Student: The target is a helix-turn-helix domain-containing protein from Paenibacillus.

Target sequence: MQTDIGQPELQSLLLLMYRNFPDVVNIDQLCVMLGNISTKTAYKLLQAERIQHFKIGRIYKIPKIYIIEYLATVINGTSPSSFHTLPH

Starting antibody Fv, with heavy (HC) and light (LC) chains each numbered sequentially: VH: EVKLVESGGGLVQPGGSRKLSCAASGFTFDDYNMAWVRQAPGKGPEWVAFIGYDGSAKYYADTVTGRFTISRENAKNTLYLEMSSLRSEDTAMYYCARKLGFSGLRGPLDYWGQGTSVTVSS VL: DVVMTQTPLSLPVSLGDQASISCRSSQSLLFFFGTNYLHWYLQKPGQSPKLLIYKASNRFSGVPDRFSGSGSGTDFTLKISRVEAEDLGVYFCSQTLYSPWTFGGGTKLEIK

Co-folded model of the target and the binder:
């Protein structure tokens, strides 16, 4: 179910909140951005395809825009996923 | 040249089982998320299952959950779909497809195989 | 599930005509950073679907520039500026924003 807050307003708020992070982050920065979660939890999110990313060699590179998209789905409850068919 | 070749279809009785294979070539297989999509005669495509590039993420349509299992062998560049408890409504052409982009759930299927036919009939 | 409704179901054309195919989704497909997760495929007779347009307006590699996609939110259009014989077949729209991913029922482009 989508919320009343529009995508542009939430997008702007999250961009402002994270303005001091680079446009592409590493795993440690992702952990900080998601509230100081563990690297194990961060890797699980990436491996479940919950956060879009790419790799250079074996190193995860996570564009900030995809982190913001993930957060928007969590905050809005506009999950593009049904818990019956999408990753845990 | 990206190439996906499905095999393992055929005629099967209701309640039966089948294992489909998809041989991939022309790209780095373990960089790509993959899907199975089926198409009943005269109908639009229906997504069946998704698997992440390292095999960790696996997702299924409600219509097949508990009966179908997606898997991959990256060392062999091969995607699989194990189907059990087959029903007449599972009759379709089954396509192996690659998701555009390195990661993520969202995005189109940029290359499809030719398909393998599964017919569930008594 | 997000329902994808295509119109028309059948579109008879003469070669060289312009063609326009509509796709409407039951929910907005517009997501962050202006991205619409709406895609177009062509399935020629006896073949598997082939990707034409992704994210509403981006032509996939090798797709002729006579194909263009437009629209946003819930209303999308595929246009073919000059229909050629190889363009005949069934066109499907598809969304990948919400699970399950869903496809339209198809629009058959055929000779008048």
């Amino acid at each position: 179910m989508q919320t009343d807050i529009g995508q542009p307003e939430l997008q702007s708020l999250l961009l402002l909140m994270y303005r001091n992070f680079p446009d592409v982050v590493n795993i440690d920065q992702l952990c900080v951005m998601l509230g100081n979660i563990s690297t194990k939890t961060a890797y699980k999110l990436l491996q479940a395809e919950r956060i879009q990313h790419f790799k250079i060699g074996r190193i995860y590179k996570i564009p900030k825009i995809y982190i913001i998209e993930y957060l928007a789905t969590v905050i809005n409850g506009t999950s593009p996923s049904s818990f019956h068919t999408l990753p845990h | 040249e990206v190439k996906l070749v499905e095999s393992g279809g055929g005629l099967v009785q209701p309640g039966g089982s089948r294992k489909l294979s998809c041989a991939a070539s022309g790209f780095t297989f373990d960089d790509y998320n993959m899907a199975w999509v089926r198409q009943a005669p005269g109908k639009g495509p229906e997504w069946v299952a998704f698997i992440g590039y390292d095999g960790s993420a696996k997702y299924y349509a409600d219509t097949v959950t508990g009966r179908f299992t997606i898997s991959r062998e990256n060392a062999k560049n091969t995607l699989y779909l194990e189907m059990s408890s087959l029903r007449s409504e599972d009759t379709a052409m089954y396509y192996c497809a690659r998701k555009l982009g390195f990661s993520g759930l969202r995005g189109p299927l940029d290359y499809w195989g030719q398909g393998t036919s599964v017919t569930v009939s008594s | 599930d997000v329902v994808m409704t295509q119109t028309p179901l059948s579109l008879p054309v003469s070669l060289g005509d312009q063609a326009s195919i509509s796709c409407r989704s039951s929910q907005s497909l517009l997501f962050f950073f202006g991205t619409n997760y709406l895609h177009w495929y062509l399935q020629k007779p006896g073949q598997s679907p082939k990707l034409l347009i992704y994210k509403a307006s981006n032509r996939f590699s090798g797709v002729p520039d006579r194909f263009s996609g437009s629209g946003s939110g819930t209303d999308f259009t595929l246009k073919i500026s000059r229909v050629e014989a190889e363009d005949l077949g069934v066109y499907f729209c598809s969304q990948t924003l919400y699970s399950p991913w869903t496809f339209g029922g198809g629009t058959k482009l055929e000779i008048k």

Every structure and binding effect here is a computed prediction, not a measurement.

I'm deciding whether to order the HC F102T/LC F31H variant. Is it predicted to bind better or worse than the starting design?

Tutor: Worse; predicted binding drops. HC F102, in CDR-H3, lies against target H53, F54 and K55, whereas the smaller threonine only grazes H53 and F54. In CDR-L1, LC H31 replaces a packing contact with target E69 by a hydrogen bond, and neighbouring LC F33 loses its own contact with E69. This pairing cannot show which substitution is responsible, and the starting design remains the baseline.

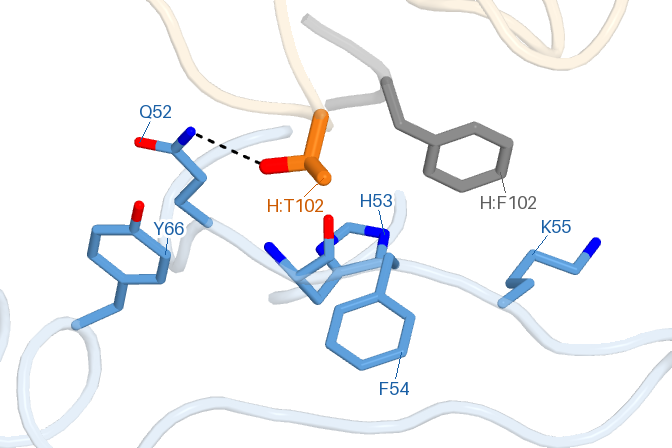
HC F102T near target H53, F54 and K55, with the old side chain gray, the new one orange and target residues blue. Throughout, dashed lines are the polar contacts of just the one model drawn; the description keeps to bonds found in a majority of the models.

Student: Is HC F102V alone predicted to be the better binder?

Tutor: No, it is predicted to be comparable, so the baseline stays. Valine gives up the ring's packing and just brushes target Q52 and H53. That suggests the ring contributes little net benefit in this design.

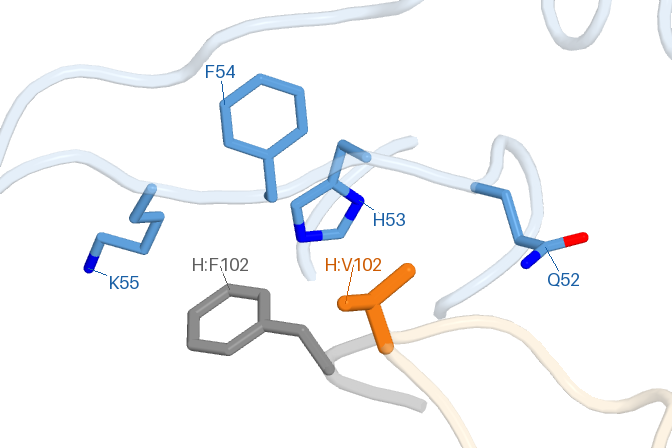
HC F102V beside target Q52, H53, F54 and K55.

Student: Would HC F102S be expected to disrupt binding?

Tutor: No, predicted binding looks undisturbed. Serine keeps only a faint contact with target H53, the antibody shifts, and LC Y98 leaves target P80. Even a small polar side chain is tolerated here, although it isn't carried forward.

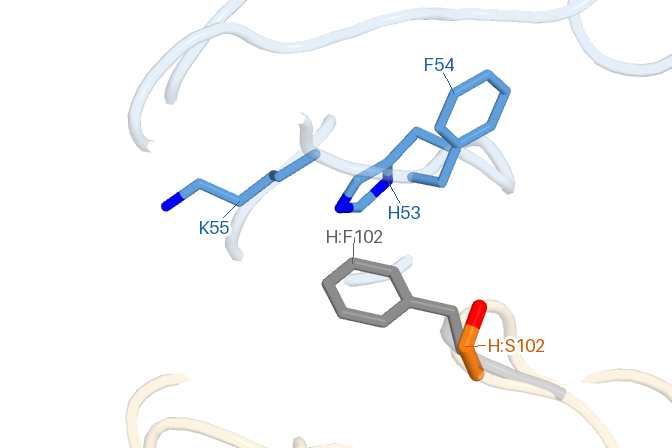
HC F102S beside target H53, F54 and K55.

Student: Should I expect LC F32D to bind better or worse than the baseline?

Tutor: Worse; modelled binding falls, and the baseline stays. LC F32, in CDR-L1, nestles among target Q7, L10, Q11, I68, E69 and A72, and its backbone hydrogen-bonds to Q7. Aspartate retains only the contact with E69, putting negative charge beside negative charge. Lost packing and repulsion probably both count, despite a new salt bridge from HC R106 to target E69.

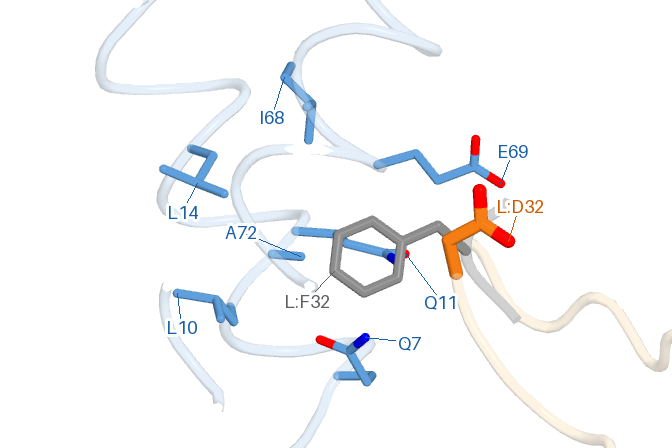
LC F32D among target Q7, L10, Q11, I68, E69 and A72.

Student: Does HC S56Y/LC T35I come out as the better binder in the predictions?

Tutor: Yes, it is predicted better and becomes the baseline. In CDR-H2, HC S56 hardly reaches target Q47, while tyrosine rests against it. LC T35, in CDR-L1, has no consistent target contact, and isoleucine just reaches target E69. The antibody also repositions, adding packing between HC N33 and target E49. Added contact surface may help, but neither substitution can take the credit alone.

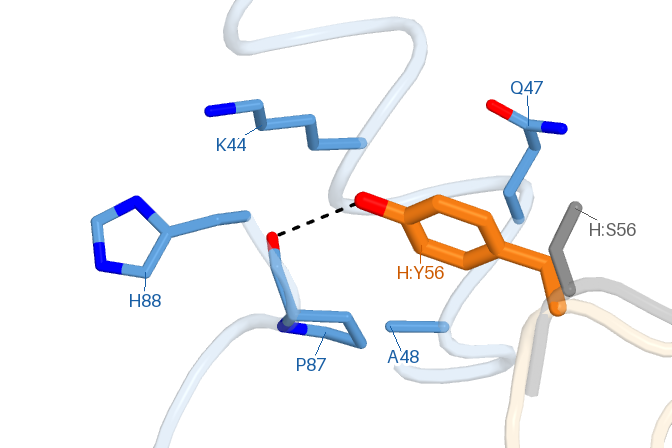
HC S56Y near target K44, Q47 and A48.

Student: Would LC S28N disrupt binding in the model?

Tutor: No, predicted binding is about the same, and the baseline stands. LC S28, in CDR-L1, has no lasting contact with the target, whereas asparagine hydrogen-bonds to target D4. An exposed hydrogen bond often gains little because it replaces bonds to water, which may be the case here.

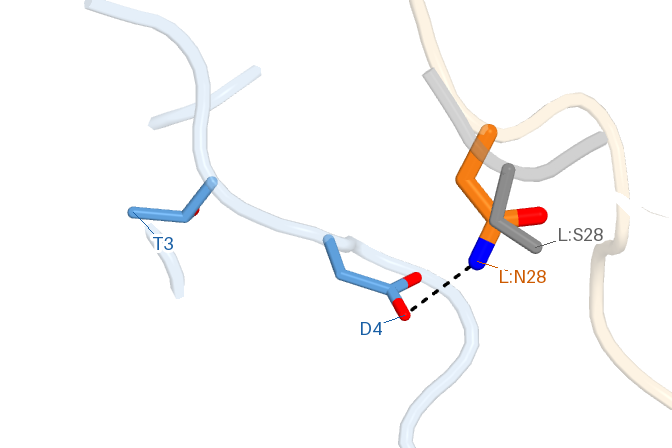
LC S28N near target T3 and D4.

Student: If I'm considering ordering HC N33R, is its predicted binding better or worse?

Tutor: Better; predicted binding improves, making this the new baseline. HC N33, in CDR-H1, touches and hydrogen-bonds to target E49. Arginine forms a salt bridge with that glutamate and also reaches the backbone of target H53, so both its charge and its length seem useful.

The antibody shifts as well. HC S103 loses its hydrogen bonds to target Q52 and H53, while HC R106 engages Q52 and HC D31 bonds to the backbone of target G57.

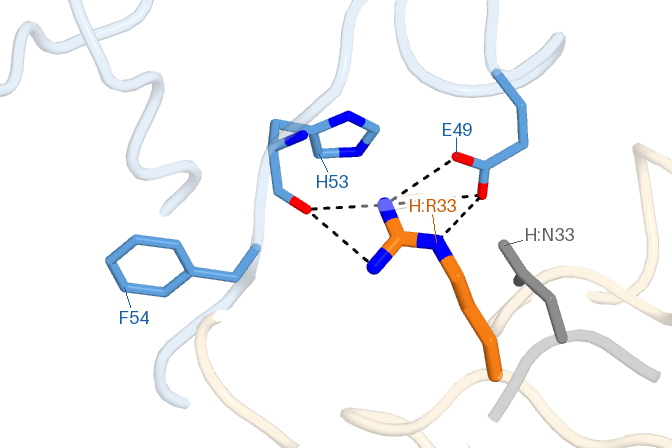
HC N33R beside target E49, H53 and F54.

Student: Is the HC Y53W variant predicted to be the better binder?

Tutor: No, it is predicted worse and is set aside. HC Y53, in CDR-H2, sits against target H53, K55 and Y60 and hydrogen-bonds to H53. Tryptophan keeps the packing but loses that bond, and HC D31 lets go of target G57. The site seems to favor tyrosine's hydroxyl and fit over a larger ring.

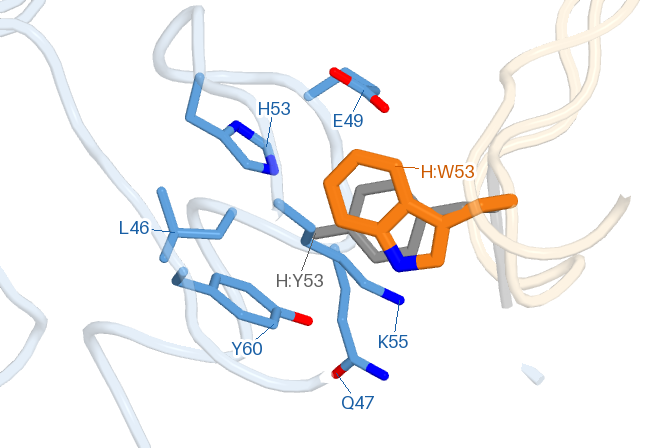
HC Y53W near target H53, K55 and Y60.

Student: Is HC Y59F/LC F32E expected to disrupt binding?

Tutor: Yes, predicted binding is weakened, so the baseline holds. In CDR-H2, HC F59 still touches target F83 but lacks the hydroxyl that bonds to the backbone of target A48. LC E32 gains a hydrogen bond to target Q7, loses contact with A72 and brings an acid near E69, much as aspartate does. Hydrogen bonds from LC Y37 to target Q52 and from LC K55 to target Y66 also vanish. Either substitution could contribute.

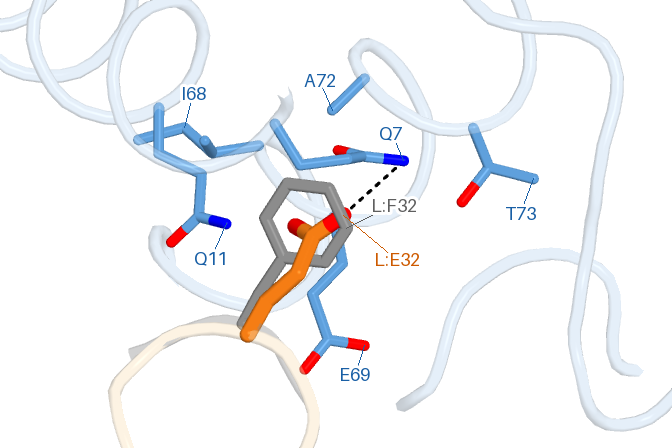
LC F32E near target Q7, Q11, E69 and A72.

Student: How about LC F32I/K55I: better or worse predicted binding than the baseline?

Tutor: Far worse; predicted binding drops sharply, and neither substitution is kept. LC I32 still meets target Q7, Q11 and E69, but misses A72. In CDR-L2, isoleucine cannot reproduce the hydrogen bond from LC K55 to target Y66, and LC Y37 also loses target Q52. A nonpolar residue at LC 32 doesn't ensure a good result, though the loss of the lysine may explain much of this one.

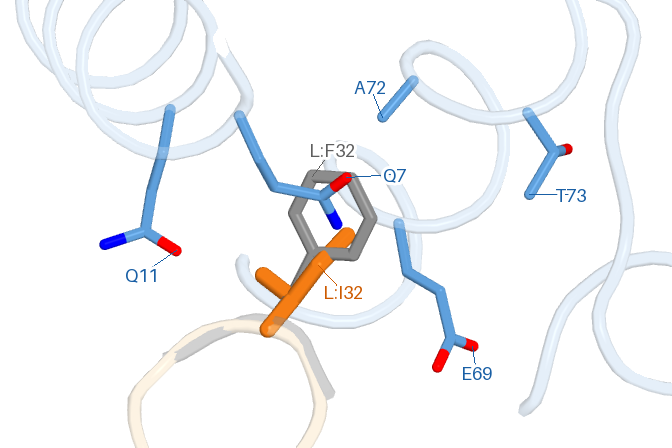
LC F32I near target Q7, Q11, E69 and A72.

Student: Do the predictions make LC F33V/S99F the better binder?

Tutor: No, it is predicted far worse, leaving the baseline in place. LC F33, in CDR-L1, covers target Q11 and the hydrophobic L15, I65 and I68, with a backbone hydrogen bond to Q11. Valine reaches only I65, although LC F32 picks up I65 and I68.

In CDR-L3, LC F99 keeps serine's contact with target F83 but loses the backbone hydrogen bond to P80, and HC W47 comes away from F83. Too little bulk at one site and too much at the other is plausible, but the effects aren't separated.

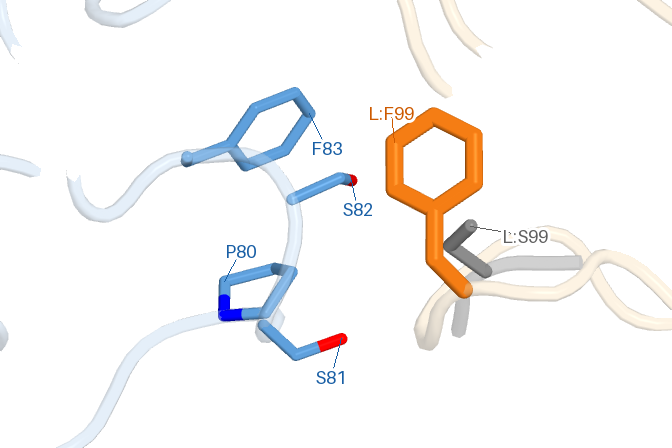
LC S99F beside target P80, S81, S82 and F83.

Student: Would LC T96S be predicted to disrupt binding?

Tutor: No, it looks undisturbed in the model, and the baseline is unchanged. LC T96, in CDR-L3, only skims target S81, and serine makes no persistent contact. The missing methyl group apparently has little to do at the interface.

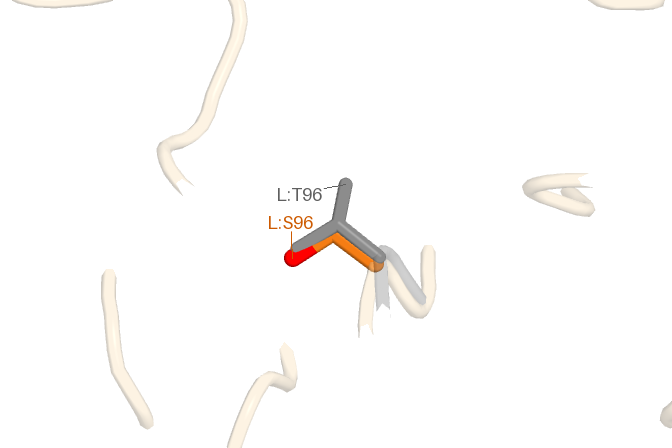
LC T96S, with no target residue close enough to be drawn.

Student: I'm weighing an order for HC Y56T. Does it bind better or worse in the predictions?

Tutor: Neither; it is predicted about the same, so tyrosine stays. HC Y56 lies against target Q47 and A48. Threonine keeps the Q47 contact, while neighbouring HC A57 gains one with target E49. An aromatic ring therefore seems unnecessary here.

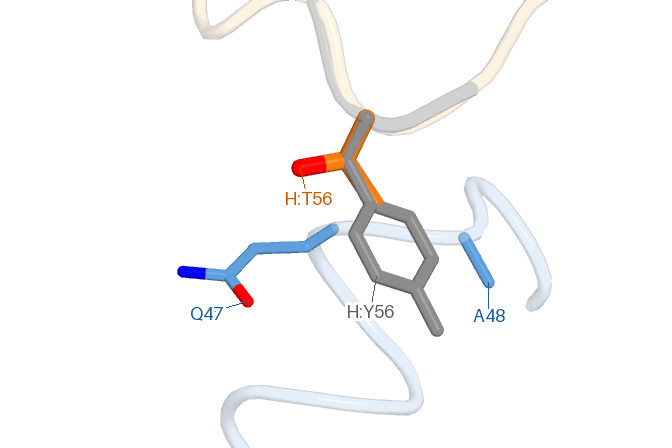
HC Y56T beside target Q47 and A48.

Student: Is HC F102Y predicted to beat the baseline?

Tutor: No, it is predicted comparable and isn't adopted. In the current baseline, HC F102 rests on target F54 and I56. Tyrosine does the same, and its hydroxyl finds no hydrogen-bonding partner on the target.

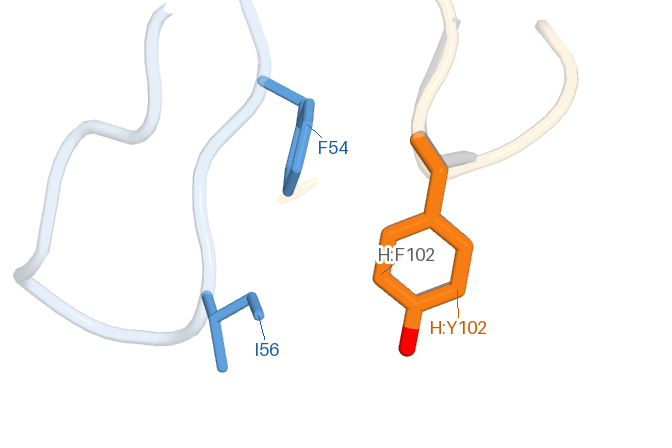
HC F102Y beside target F54 and I56.

Student: Would HC R33S disrupt the modelled binding?

Tutor: Yes, predicted binding is severely disrupted, so arginine stays. Serine can hydrogen-bond to target E49, but the salt bridge and the bond to the H53 backbone are gone. The antibody shifts, HC S103 regains target Q52 and H53, and HC D31 and R106 lose their hold on target G57 and Q52, respectively. With both asparagine and serine faring worse than arginine, a short, neutral partner for E49 appears to be a poor substitute.

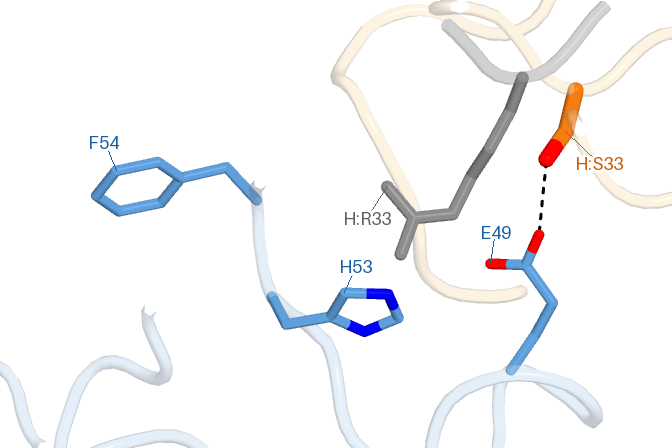
HC R33S beside target E49, H53 and F54.

Student: On the current baseline, is HC F102V expected to bind better or worse?

Tutor: Better; predicted binding improves, and this becomes the baseline. Valine keeps the contact with target F54 and gives up I56. The gains appear in CDR-H1, where HC D30 forms a salt bridge with target R58, and HC D31 meets target K55 and bonds to the R58 backbone.

The same substitution is neutral in the starting design. Perhaps, with the antibody now sitting differently, a smaller side chain lets CDR-H1 settle closer. A substitution's effect can depend on those already present.

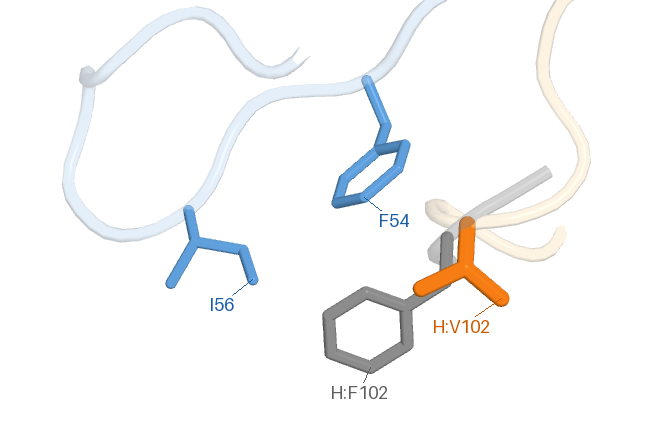
HC F102V beside target F54 and I56.

Student: Is HC G104D/LC F31L predicted to be the better binder?

Tutor: No, it is predicted far worse, and neither substitution is carried forward. HC G104, in CDR-H3, lightly contacts target Q52 and H53, while aspartate lightly contacts Q52 and Y66. LC L31 keeps phenylalanine's contact with target E69 but loses P80. HC D30 and D31 also lose contacts with target R58, K55 and G57. Replacing a flexible glycine might distort the loop, but the local contacts don't clearly explain so large a drop.

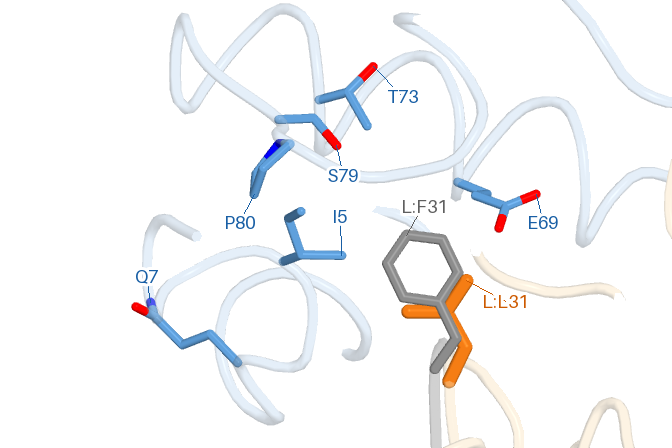
LC F31L near target Q7, E69 and P80.

Student: Which design is best overall?

Tutor: The one carrying HC N33R/S56Y/F102V and LC T35I. It is predicted to bind far better than the starting design, with a confidently modelled interface.

Its sequence is: VH: EVKLVESGGGLVQPGGSRKLSCAASGFTFDDYRMAWVRQAPGKGPEWVAFIGYDGYAKYYADTVTGRFTISRENAKNTLYLEMSSLRSEDTAMYYCARKLGVSGLRGPLDYWGQGTSVTVSS VL: DVVMTQTPLSLPVSLGDQASISCRSSQSLLFFFGINYLHWYLQKPGQSPKLLIYKASNRFSGVPDRFSGSGSGTDFTLKISRVEAEDLGVYFCSQTLYSPWTFGGGTKLEIK

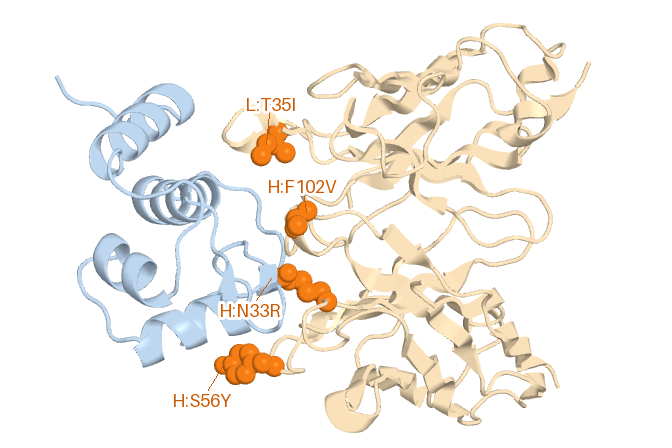
The whole final complex, with the target pale blue, the binder pale orange and side chains that differ from the start as orange spheres.

Student: What does this target want from a binder?

Tutor: Most clearly, the predictions favor a long, positive side chain at HC 33, where arginine pairs with target E49 and reaches H53. They also favor tyrosine at HC 53, bonding to target H53, and phenylalanine at LC 32, against the target's helices around Q7, E69 and A72. HC 102 tolerates several side chains, with compact valine preferred over phenylalanine in the improved design, where acidic HC D30 and D31 engage target K55, G57 and R58.

Evidence from paired substitutions is less certain. It supports keeping LC F31 and F33 for packing, HC Y59 and LC K55 for hydrogen bonds, and small residues at HC 104 and LC 99. HC 56 accepts tyrosine or threonine, and the conservative substitutions at LC 28 and 96 make little difference.

The predictions argue against an acid at LC 32 beside target E69, a short neutral residue at HC 33 and tryptophan at HC 53. Stripping away the CDR-L1 rings also looks risky.